The target is an excisionase-family DNA-binding domain protein from Selenomonas ruminantium.

Target sequence: MKVEKNILTVAEAACILSCSPHVIYRLIHSNALGAFKDAEGRPWRIPESCIKDYVASRMSNATSLK

Starting antibody Fv, with heavy (HC) and light (LC) chains each numbered sequentially: VH: EVQLQQSGGELAKPGASVKMSCKSSGYTFTDDIMHWAKQAAGAGLEWIGYIIPDIDYDAYNAAFKGKATLAADKSSSTAYMAAAALTSEDSAVYYCAREPGDSEAYWGQGTTLTVSS VL: DVLMTQAPLTLPVSLGDQASISCRSSQALDNLFIGDDLEWYLQKPGQSPALLIYKVSNRASGVPDRFSGSGSGTDFTLKISRVEAEDLGVYYCFQGNTDPLTFGGGTKLEIK

Modelled complex:
Amino acid sequence: MKVEKNILTVAEAACILSCSPHVIYRLIHSNALGAFKDAEGRPWRIPESCIKDYVASRMSNATSLK
Amino acid sequence: EVQLQQSGGELAKPGASVKMSCKSSGYTFTDDIMHWAKQAAGAGLEWIGYIIPDIDYDAYNAAFKGKATLAADKSSSTAYMAAAALTSEDSAVYYCAREPGDSEAYWGQGTTLTVSS
Amino acid sequence: DVLMTQAPLTLPVSLGDQASISCRSSQALDNLFIGDDLEWYLQKPGQSPALLIYKVSNRASGVPDRFSGSGSGTDFTLKISRVEAEDLGVYYCFQGNTDPLTFGGGTKLEIK
């Protein structure tokens, strides 16, 4: 059963993007994927809207490369 | 400058366990994702796994599941790899490595493990 | 698991020659969202591996422009336009798309 959330974990984001979790960290650190922490030392939290924005950017670029 | 300093070489007997360390310094990006790799004498690089301390997550190559255990201490910026039930096939140089972004990779100097026969 | 196969295993060259190293993946890396996370590393004698190329074709900082990467899908190539003595060592390709992450078997670049 799929869990619907407004805010995703790194593991959930990696599942959606069909990639290894280490890639999510690289995307966040390069500012390609929006995310925040509640405090220093806490896990990244990824708003679902940030996932949608990232995917939309990739799909737009892929369409333009056609 | 980011540096990864690995612990000194180890000599162990078959059946023993070992724990080696990898300390990050220089750059303060704190997520501490750490990859580990093995290179036996005269052989290529073999990826062991990685750890993401912030979420208490690790992933392993199937060949190392049950052999290697990854851990991290965020407060000291140190990652650890333990290996158990050692055999001569575990003799190798072990590297830690980080990839903070797409364009950068930092590798430790390697820790040599020798398991006597 | 994605198997990365390199060829040749040993590549003897004269200084100044062009060199070409092949890396083939057992399945396409083609991730729609992140692209091809294919890297090339050089391990010089007695040293740790160092990143040369990331994301197929991008040179890491400080890597000379005589190094170029190309390819897509399952077939990737590293080229060195004019081999210098400092280029000698073992070259590894690496895929970061899918766990378990995997290295190629290595290609030793040496003087013939």

All structures and binding changes here were predicted by computer, and none was measured.

## Mutant 1: HC 100

The first change was HC proline 100 to glutamate, in CDR-H3, where the proline's backbone had hydrogen-bonded to target His29. We'd expect this mutant to bind more strongly than the start, and it became the working design.

HC Glu100 made no lasting contact itself, but HC Asp54 gained contacts with target Tyr25 and Trp44, and HC Glu99 with target His22. Removing the rigid proline may have let the loops settle differently.

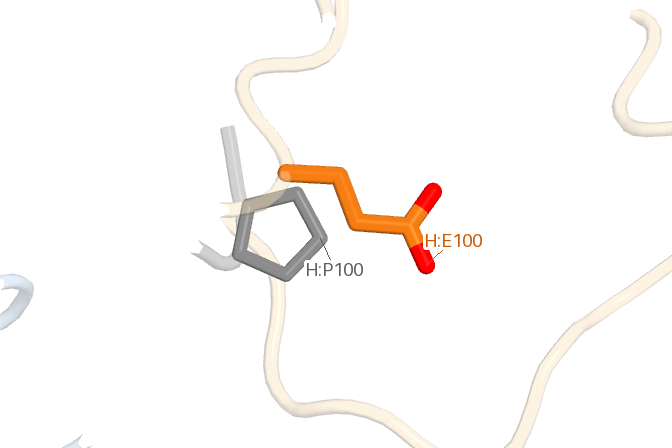
HC proline 100 to glutamate, with the old side chain gray and the new orange; target residues, blue in these close-ups, are too distant to appear. Each close-up shows one of several predicted models, with close polar atoms joined by dashes; some don't hold up in repeat predictions, and the text doesn't count them.

## Mutant 2: HC 33, LC 34 and LC 96

This mutant combined HC isoleucine 33 to asparagine, LC isoleucine 34 to phenylalanine and LC glycine 96 to valine. HC Ile33 had rested against target His22 and Tyr25, LC Ile34 against target Cys19, and the LC Gly96 backbone had hydrogen-bonded to target His22. Modelled with the target, it seemed a weaker binder than the working design and was dropped.

The complex could not be placed reliably. Lost hydrophobic packing or added bulk might have been responsible, but no single change could be blamed.

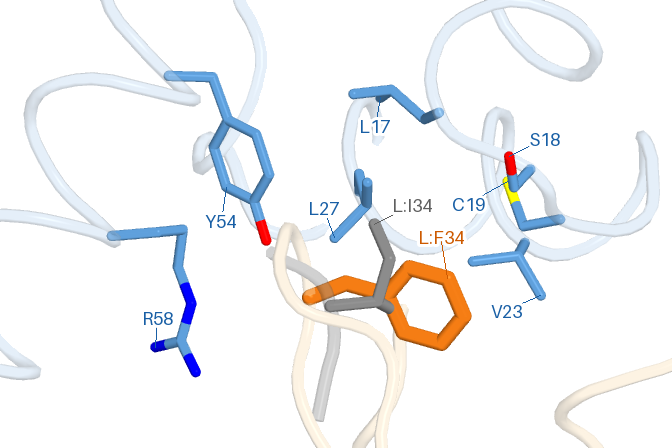
LC isoleucine 34 to phenylalanine, with target residues including Cys19, Val23 and Leu27.

## Mutant 3: HC 50, 54 and 101

Next came HC tyrosine 50 to lysine, aspartate 54 to glutamine and glycine 101 to serine. The tyrosine had engaged target Ser20 and His22; the aspartate, target Tyr25, Trp44 and Lys37; the glycine had only grazed target Arg26. Together the changes left predicted affinity about the same and were not kept.

In a shifted pose, HC Lys50 packed against and hydrogen-bonded to target His22, HC Gln54 reached target Gly41 and Pro43, and HC Ser101 found no steady partner. HC Asp31 took over the salt bridge to target Lys37, so gains may have offset losses.

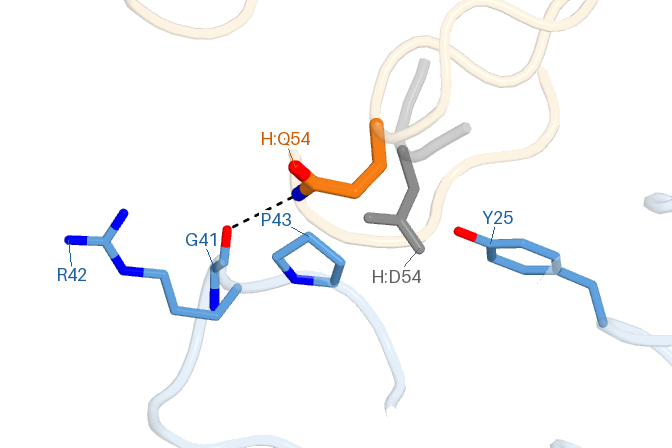
HC aspartate 54 to glutamine near target Tyr25, Gly41 and Pro43, with the old binder overlaid on the new pose.

## Mutant 4: LC 35

LC glycine 35 to aspartate altered a CDR-L1 residue that had just brushed target Arg58. In the prediction, this mutant performed better than the working design and replaced it.

LC Asp35 formed a salt bridge with target Arg58, while LC Asn31 and Leu32 gained hydrogen bonds to the target. A polar side chain able to reach the arginine probably helped anchor the loop.

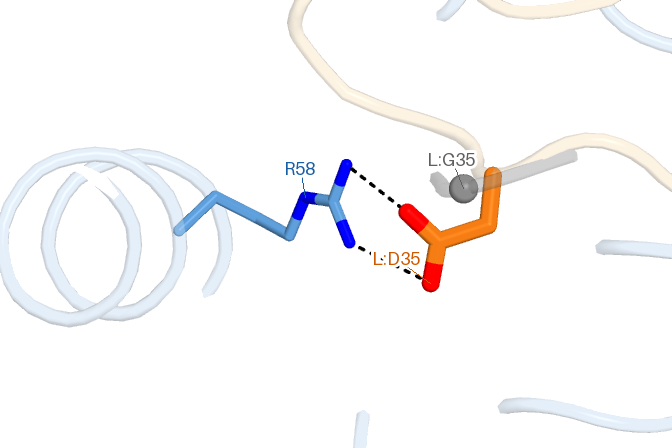
LC glycine 35 to aspartate, beside target Arg58.

## Mutant 5: LC 32

LC leucine 32 to arginine changed a residue whose backbone had hydrogen-bonded to target Arg58. The result was a comparable predicted binder, and the leucine stayed.

LC Arg32 only skimmed target Arg58. Neither the lost bond nor the added positive charge seemed to matter much on its own.

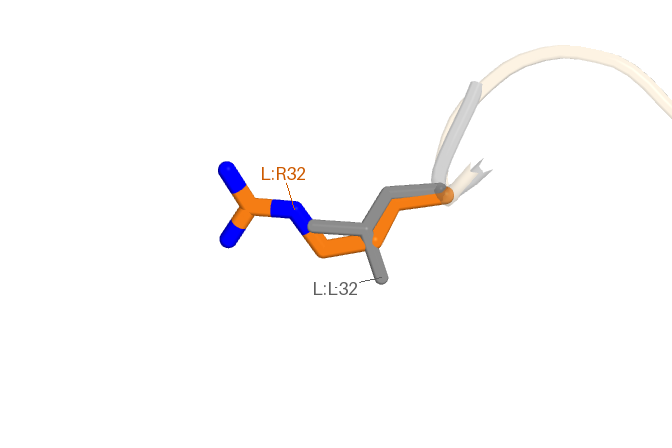
LC leucine 32 to arginine, with no target residue near enough to show.

## Mutant 6: LC 101

LC leucine 101 to lysine was built into the working design's CDR-L3, where the leucine had leaned on target His22. The mutant was predicted to be much the weaker binder and was discarded.

LC Lys101 hydrogen-bonded to the histidine, but the pose moved and HC Tyr50 lost its bonds to target Ser20 and His22. One new hydrogen bond probably could not repay placing a charge where nonpolar packing had been.

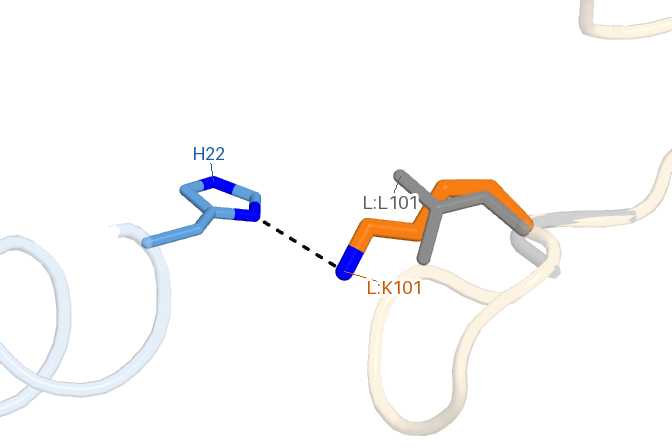
LC leucine 101 to lysine beside target His22, with the old binder overlaid on the new pose.

## Mutant 7: HC 105

HC alanine 105 to isoleucine enlarged a CDR-H3 residue with no stable target contact. We'd expect binding on par with the working design's, and the change was not adopted here.

The isoleucine made no stable contact either, presumably leaving its extra hydrophobic surface unused.

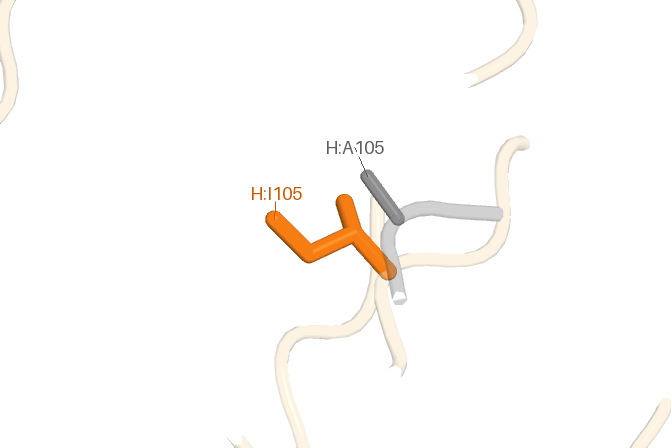
HC alanine 105 to isoleucine, with no target residue close enough to draw.

## Mutant 8: HC 54, HC 105 and LC 96

This mutant joined HC aspartate 54 to glutamate, HC alanine 105 to isoleucine and LC glycine 96 to alanine. The aspartate had contacted target Tyr25, Trp44 and Lys37, the alanine nothing steadily, and the glycine's backbone target His22. In the modelled complex it appeared the stronger binder, and all three changes entered the working design.

HC Glu54 kept a hydrogen bond to target Tyr25 and the salt bridge to Lys37, and now lay against target Arg42 and Pro43. HC Ile105 and LC Ala96 touched the target only lightly. Glutamate's extra reach was a plausible explanation, but it was never tested alone.

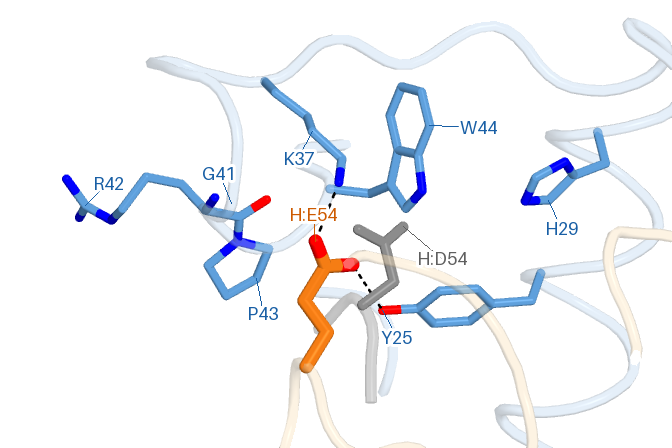
HC aspartate 54 to glutamate, among target residues including Tyr25, Lys37, Arg42 and Pro43.

## Mutant 9: LC 33

LC phenylalanine 33 to tryptophan enlarged a ring that had sat against target Leu17 and Val55, with backbone hydrogen bonds to target Tyr54 and Arg58. The change spared predicted affinity without improving it and was left out.

LC Trp33 kept those contacts and added packing against target Arg58 and Met59. Phenylalanine apparently already covered the useful part of this hydrophobic patch.

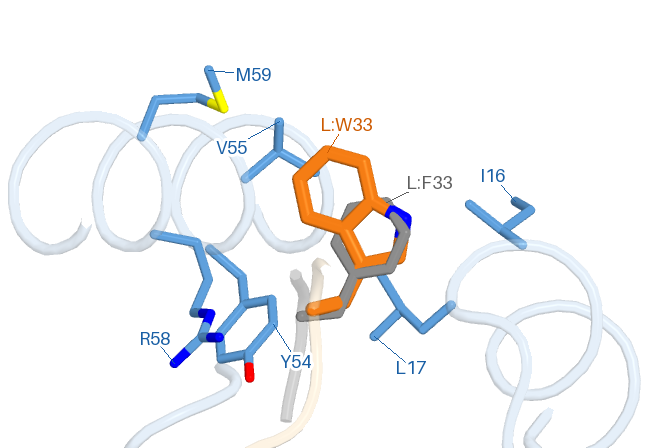
LC phenylalanine 33 to tryptophan, with target residues including Leu17, Val55, Arg58 and Met59.

## Mutant 10: LC 96

LC alanine 96 to glycine removed a methyl group that had lightly touched target His22, Val23 and Arg26. Computationally, this reversal performed on par with the working design, which kept its alanine.

The backbone bond to target His22 returned, as did HC Tyr50's hydrogen bonds, while some packing elsewhere was lost. The alanine therefore seemed unnecessary for mutant 8's gain.

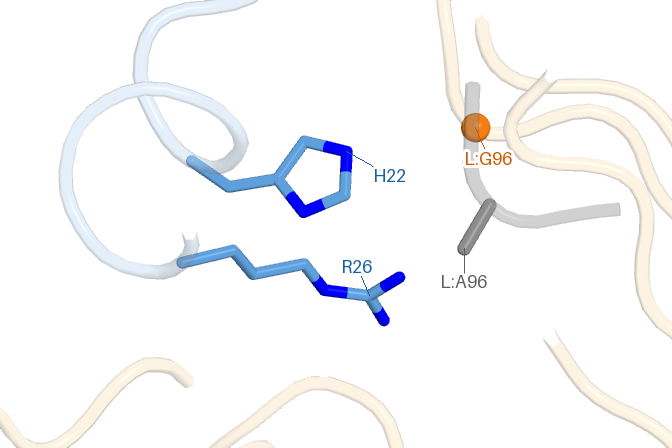
LC alanine 96 to glycine, near target His22 and Arg26.

## Mutant 11: LC 32, 35 and 96

Here the changes were LC leucine 32 to arginine, aspartate 35 to glycine and alanine 96 to serine. The leucine had contacted target Arg58 and Met59, the aspartate had paired with Arg58, and the alanine had grazed target His22, Val23 and Arg26. This was a far weaker predicted binder than the working design and was rejected.

LC Arg32 kept the backbone bond to target Arg58 and LC Ser96 hydrogen-bonded to target Arg26, but LC Gly35 lost its partner, and HC Glu54 lost its salt bridge to target Lys37. Removing an acid while adding a positive charge near target Arg58 may have hurt, though the three effects could not be separated.

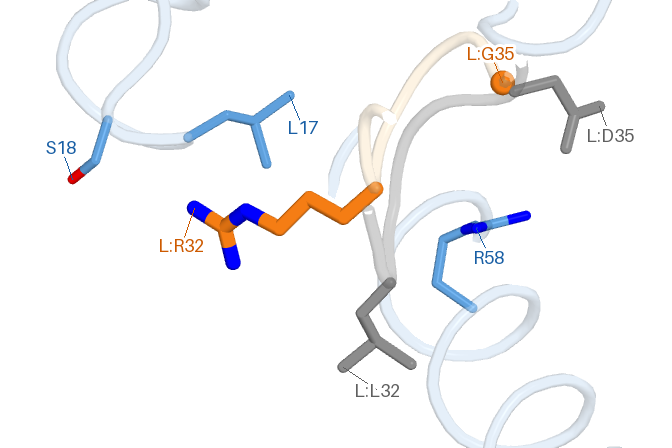
LC leucine 32 to arginine and aspartate 35 to glycine near target Leu17, Ser18 and Arg58, with the old binder overlaid on the new pose.

## Mutant 12: LC 35

LC aspartate 35 to serine removed the charge that had paired with target Arg58. The mutant was predicted to bind neither more nor less strongly than the working design, so the aspartate remained.

LC Ser35 hydrogen-bonded to the same arginine, suggesting that a polar partner sufficed even without a charge.

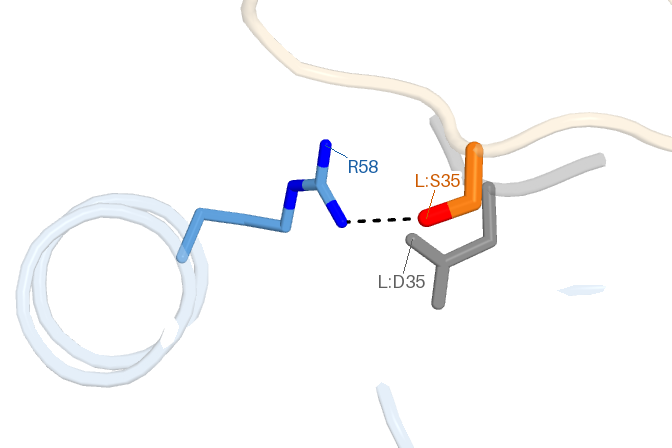
LC aspartate 35 to serine, beside target Arg58.

## Mutant 13: LC 39

LC glutamate 39 to lysine reversed the charge of a residue that had formed a salt bridge with target Arg26. We'd expect far weaker binding than the working design's, and the glutamate was retained.

LC Lys39 had no steady target contact, and HC His35, Glu54 and Ile55 each lost packing. The lysine probably repelled the arginine and disrupted the cluster of acids around it.

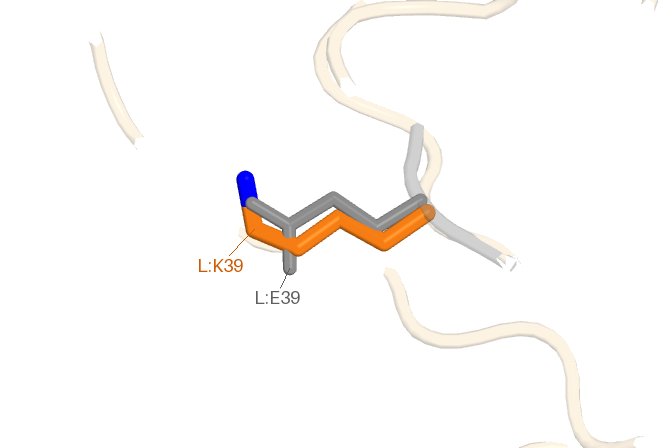
LC glutamate 39 to lysine, with the old binder overlaid on the new pose and no target residue near enough to show.

## Mutant 14: HC 50

HC tyrosine 50 to glutamate replaced a CDR-H2 ring that had lain against target His22. Once modelled, the mutant looked like a weaker binder and was set aside.

HC Glu50 scarcely reached target Ser20 and His22, and HC His35 lost its contact with that histidine. Since lysine had kept the packing in mutant 3, the likely problem was lost coverage of target His22, more than lost aromaticity.

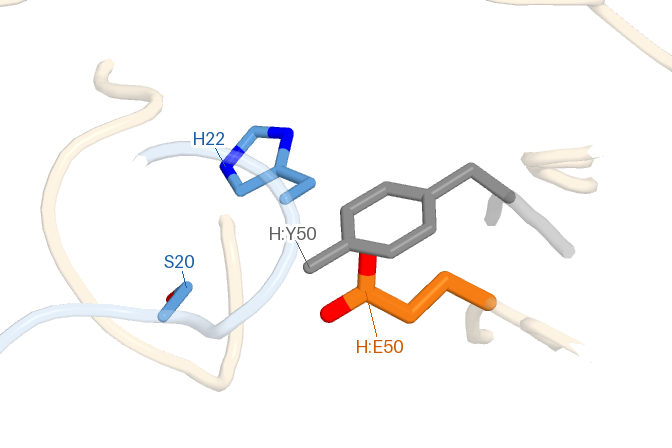
HC tyrosine 50 to glutamate, near target Ser20 and His22.

## Mutant 15: HC 101

HC glycine 101 to alanine added a methyl group where the glycine had brushed target Arg26 and His29. The change left computed affinity essentially unaltered and was not carried forward.

HC Ala101 packed against target His29, but HC His35 and Asp102 lost packing on target His22 and Arg26, respectively, perhaps cancelling the gain.

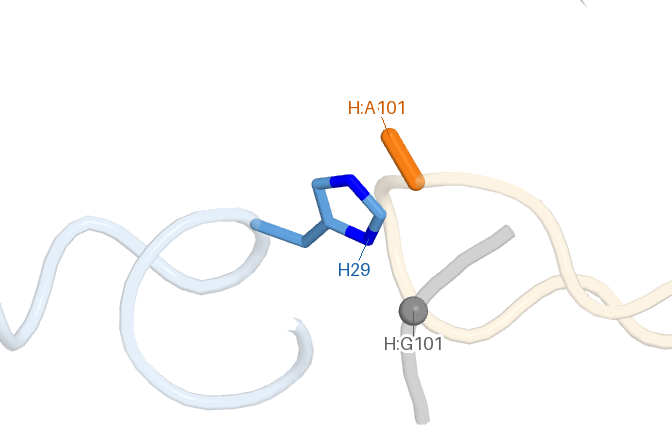
HC glycine 101 to alanine, beside target His29.

## Mutant 16: LC 31

LC asparagine 31 to glutamate changed a residue in marginal contact with target Ser18 and Arg58. In the prediction it performed much like the working design, which was kept.

LC Glu31 only grazed target Ser18 and formed no salt bridge, so its charge apparently went unused.

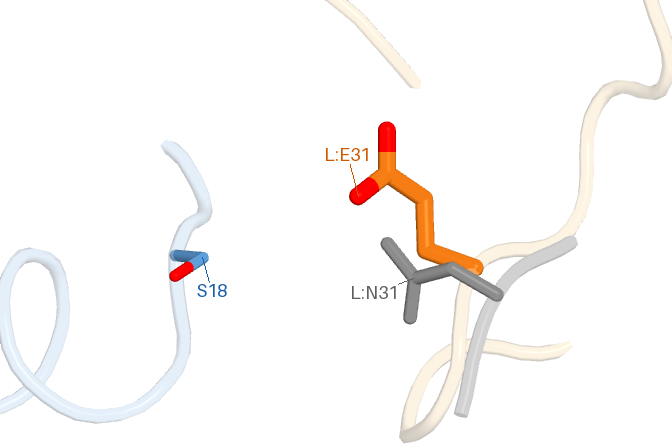
LC asparagine 31 to glutamate, near target Ser18.

## What the target wants

The best design was mutant 8, carrying HC Glu54, Glu100 and Ile105 with LC Asp35 and Ala96. It was predicted to bind far better than the start, with moderate confidence in its modelled interface.

Final sequence: VH: EVQLQQSGGELAKPGASVKMSCKSSGYTFTDDIMHWAKQAAGAGLEWIGYIIPEIDYDAYNAAFKGKATLAADKSSSTAYMAAAALTSEDSAVYYCAREEGDSEIYWGQGTTLTVSS VL: DVLMTQAPLTLPVSLGDQASISCRSSQALDNLFIDDDLEWYLQKPGQSPALLIYKVSNRASGVPDRFSGSGSGTDFTLKISRVEAEDLGVYYCFQANTDPLTFGGGTKLEIK

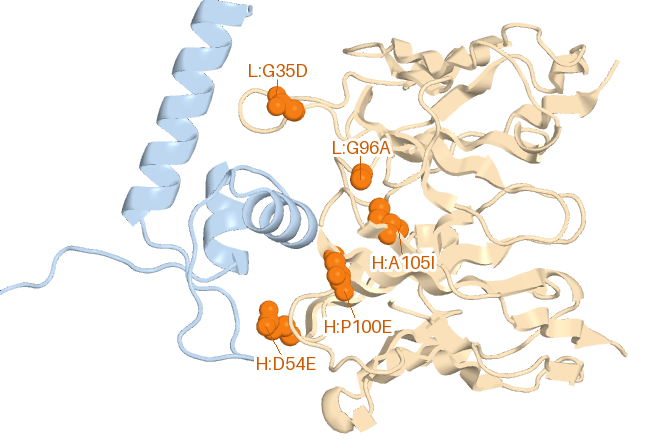
The whole final complex, with the target pale blue, the binder pale orange and side chains that differ from the start as orange spheres.

The predictions favored acidic or polar partners for the target's basic residues. Target Arg26 was held by LC Glu39, LC Asp37 and HC Glu99, and target Lys37 by HC Glu54. Target Arg58 was served equally by aspartate or serine at LC 35.

They also favored close packing around target His22 and Tyr25, supplied by HC Ile33, Tyr50 and Ile52, and either aromatic tested at LC 33 against target Leu17 and Val55. Glutamate was preferred to proline at HC 100, apparently indirectly.

The changes to avoid, by these predictions, were lysine at LC 39 or LC 101, glutamate at HC 50, and the combinations in mutants 2 and 11. Extra bulk or charge at the margins, as at HC 105 or LC 31, brought no predicted benefit alone.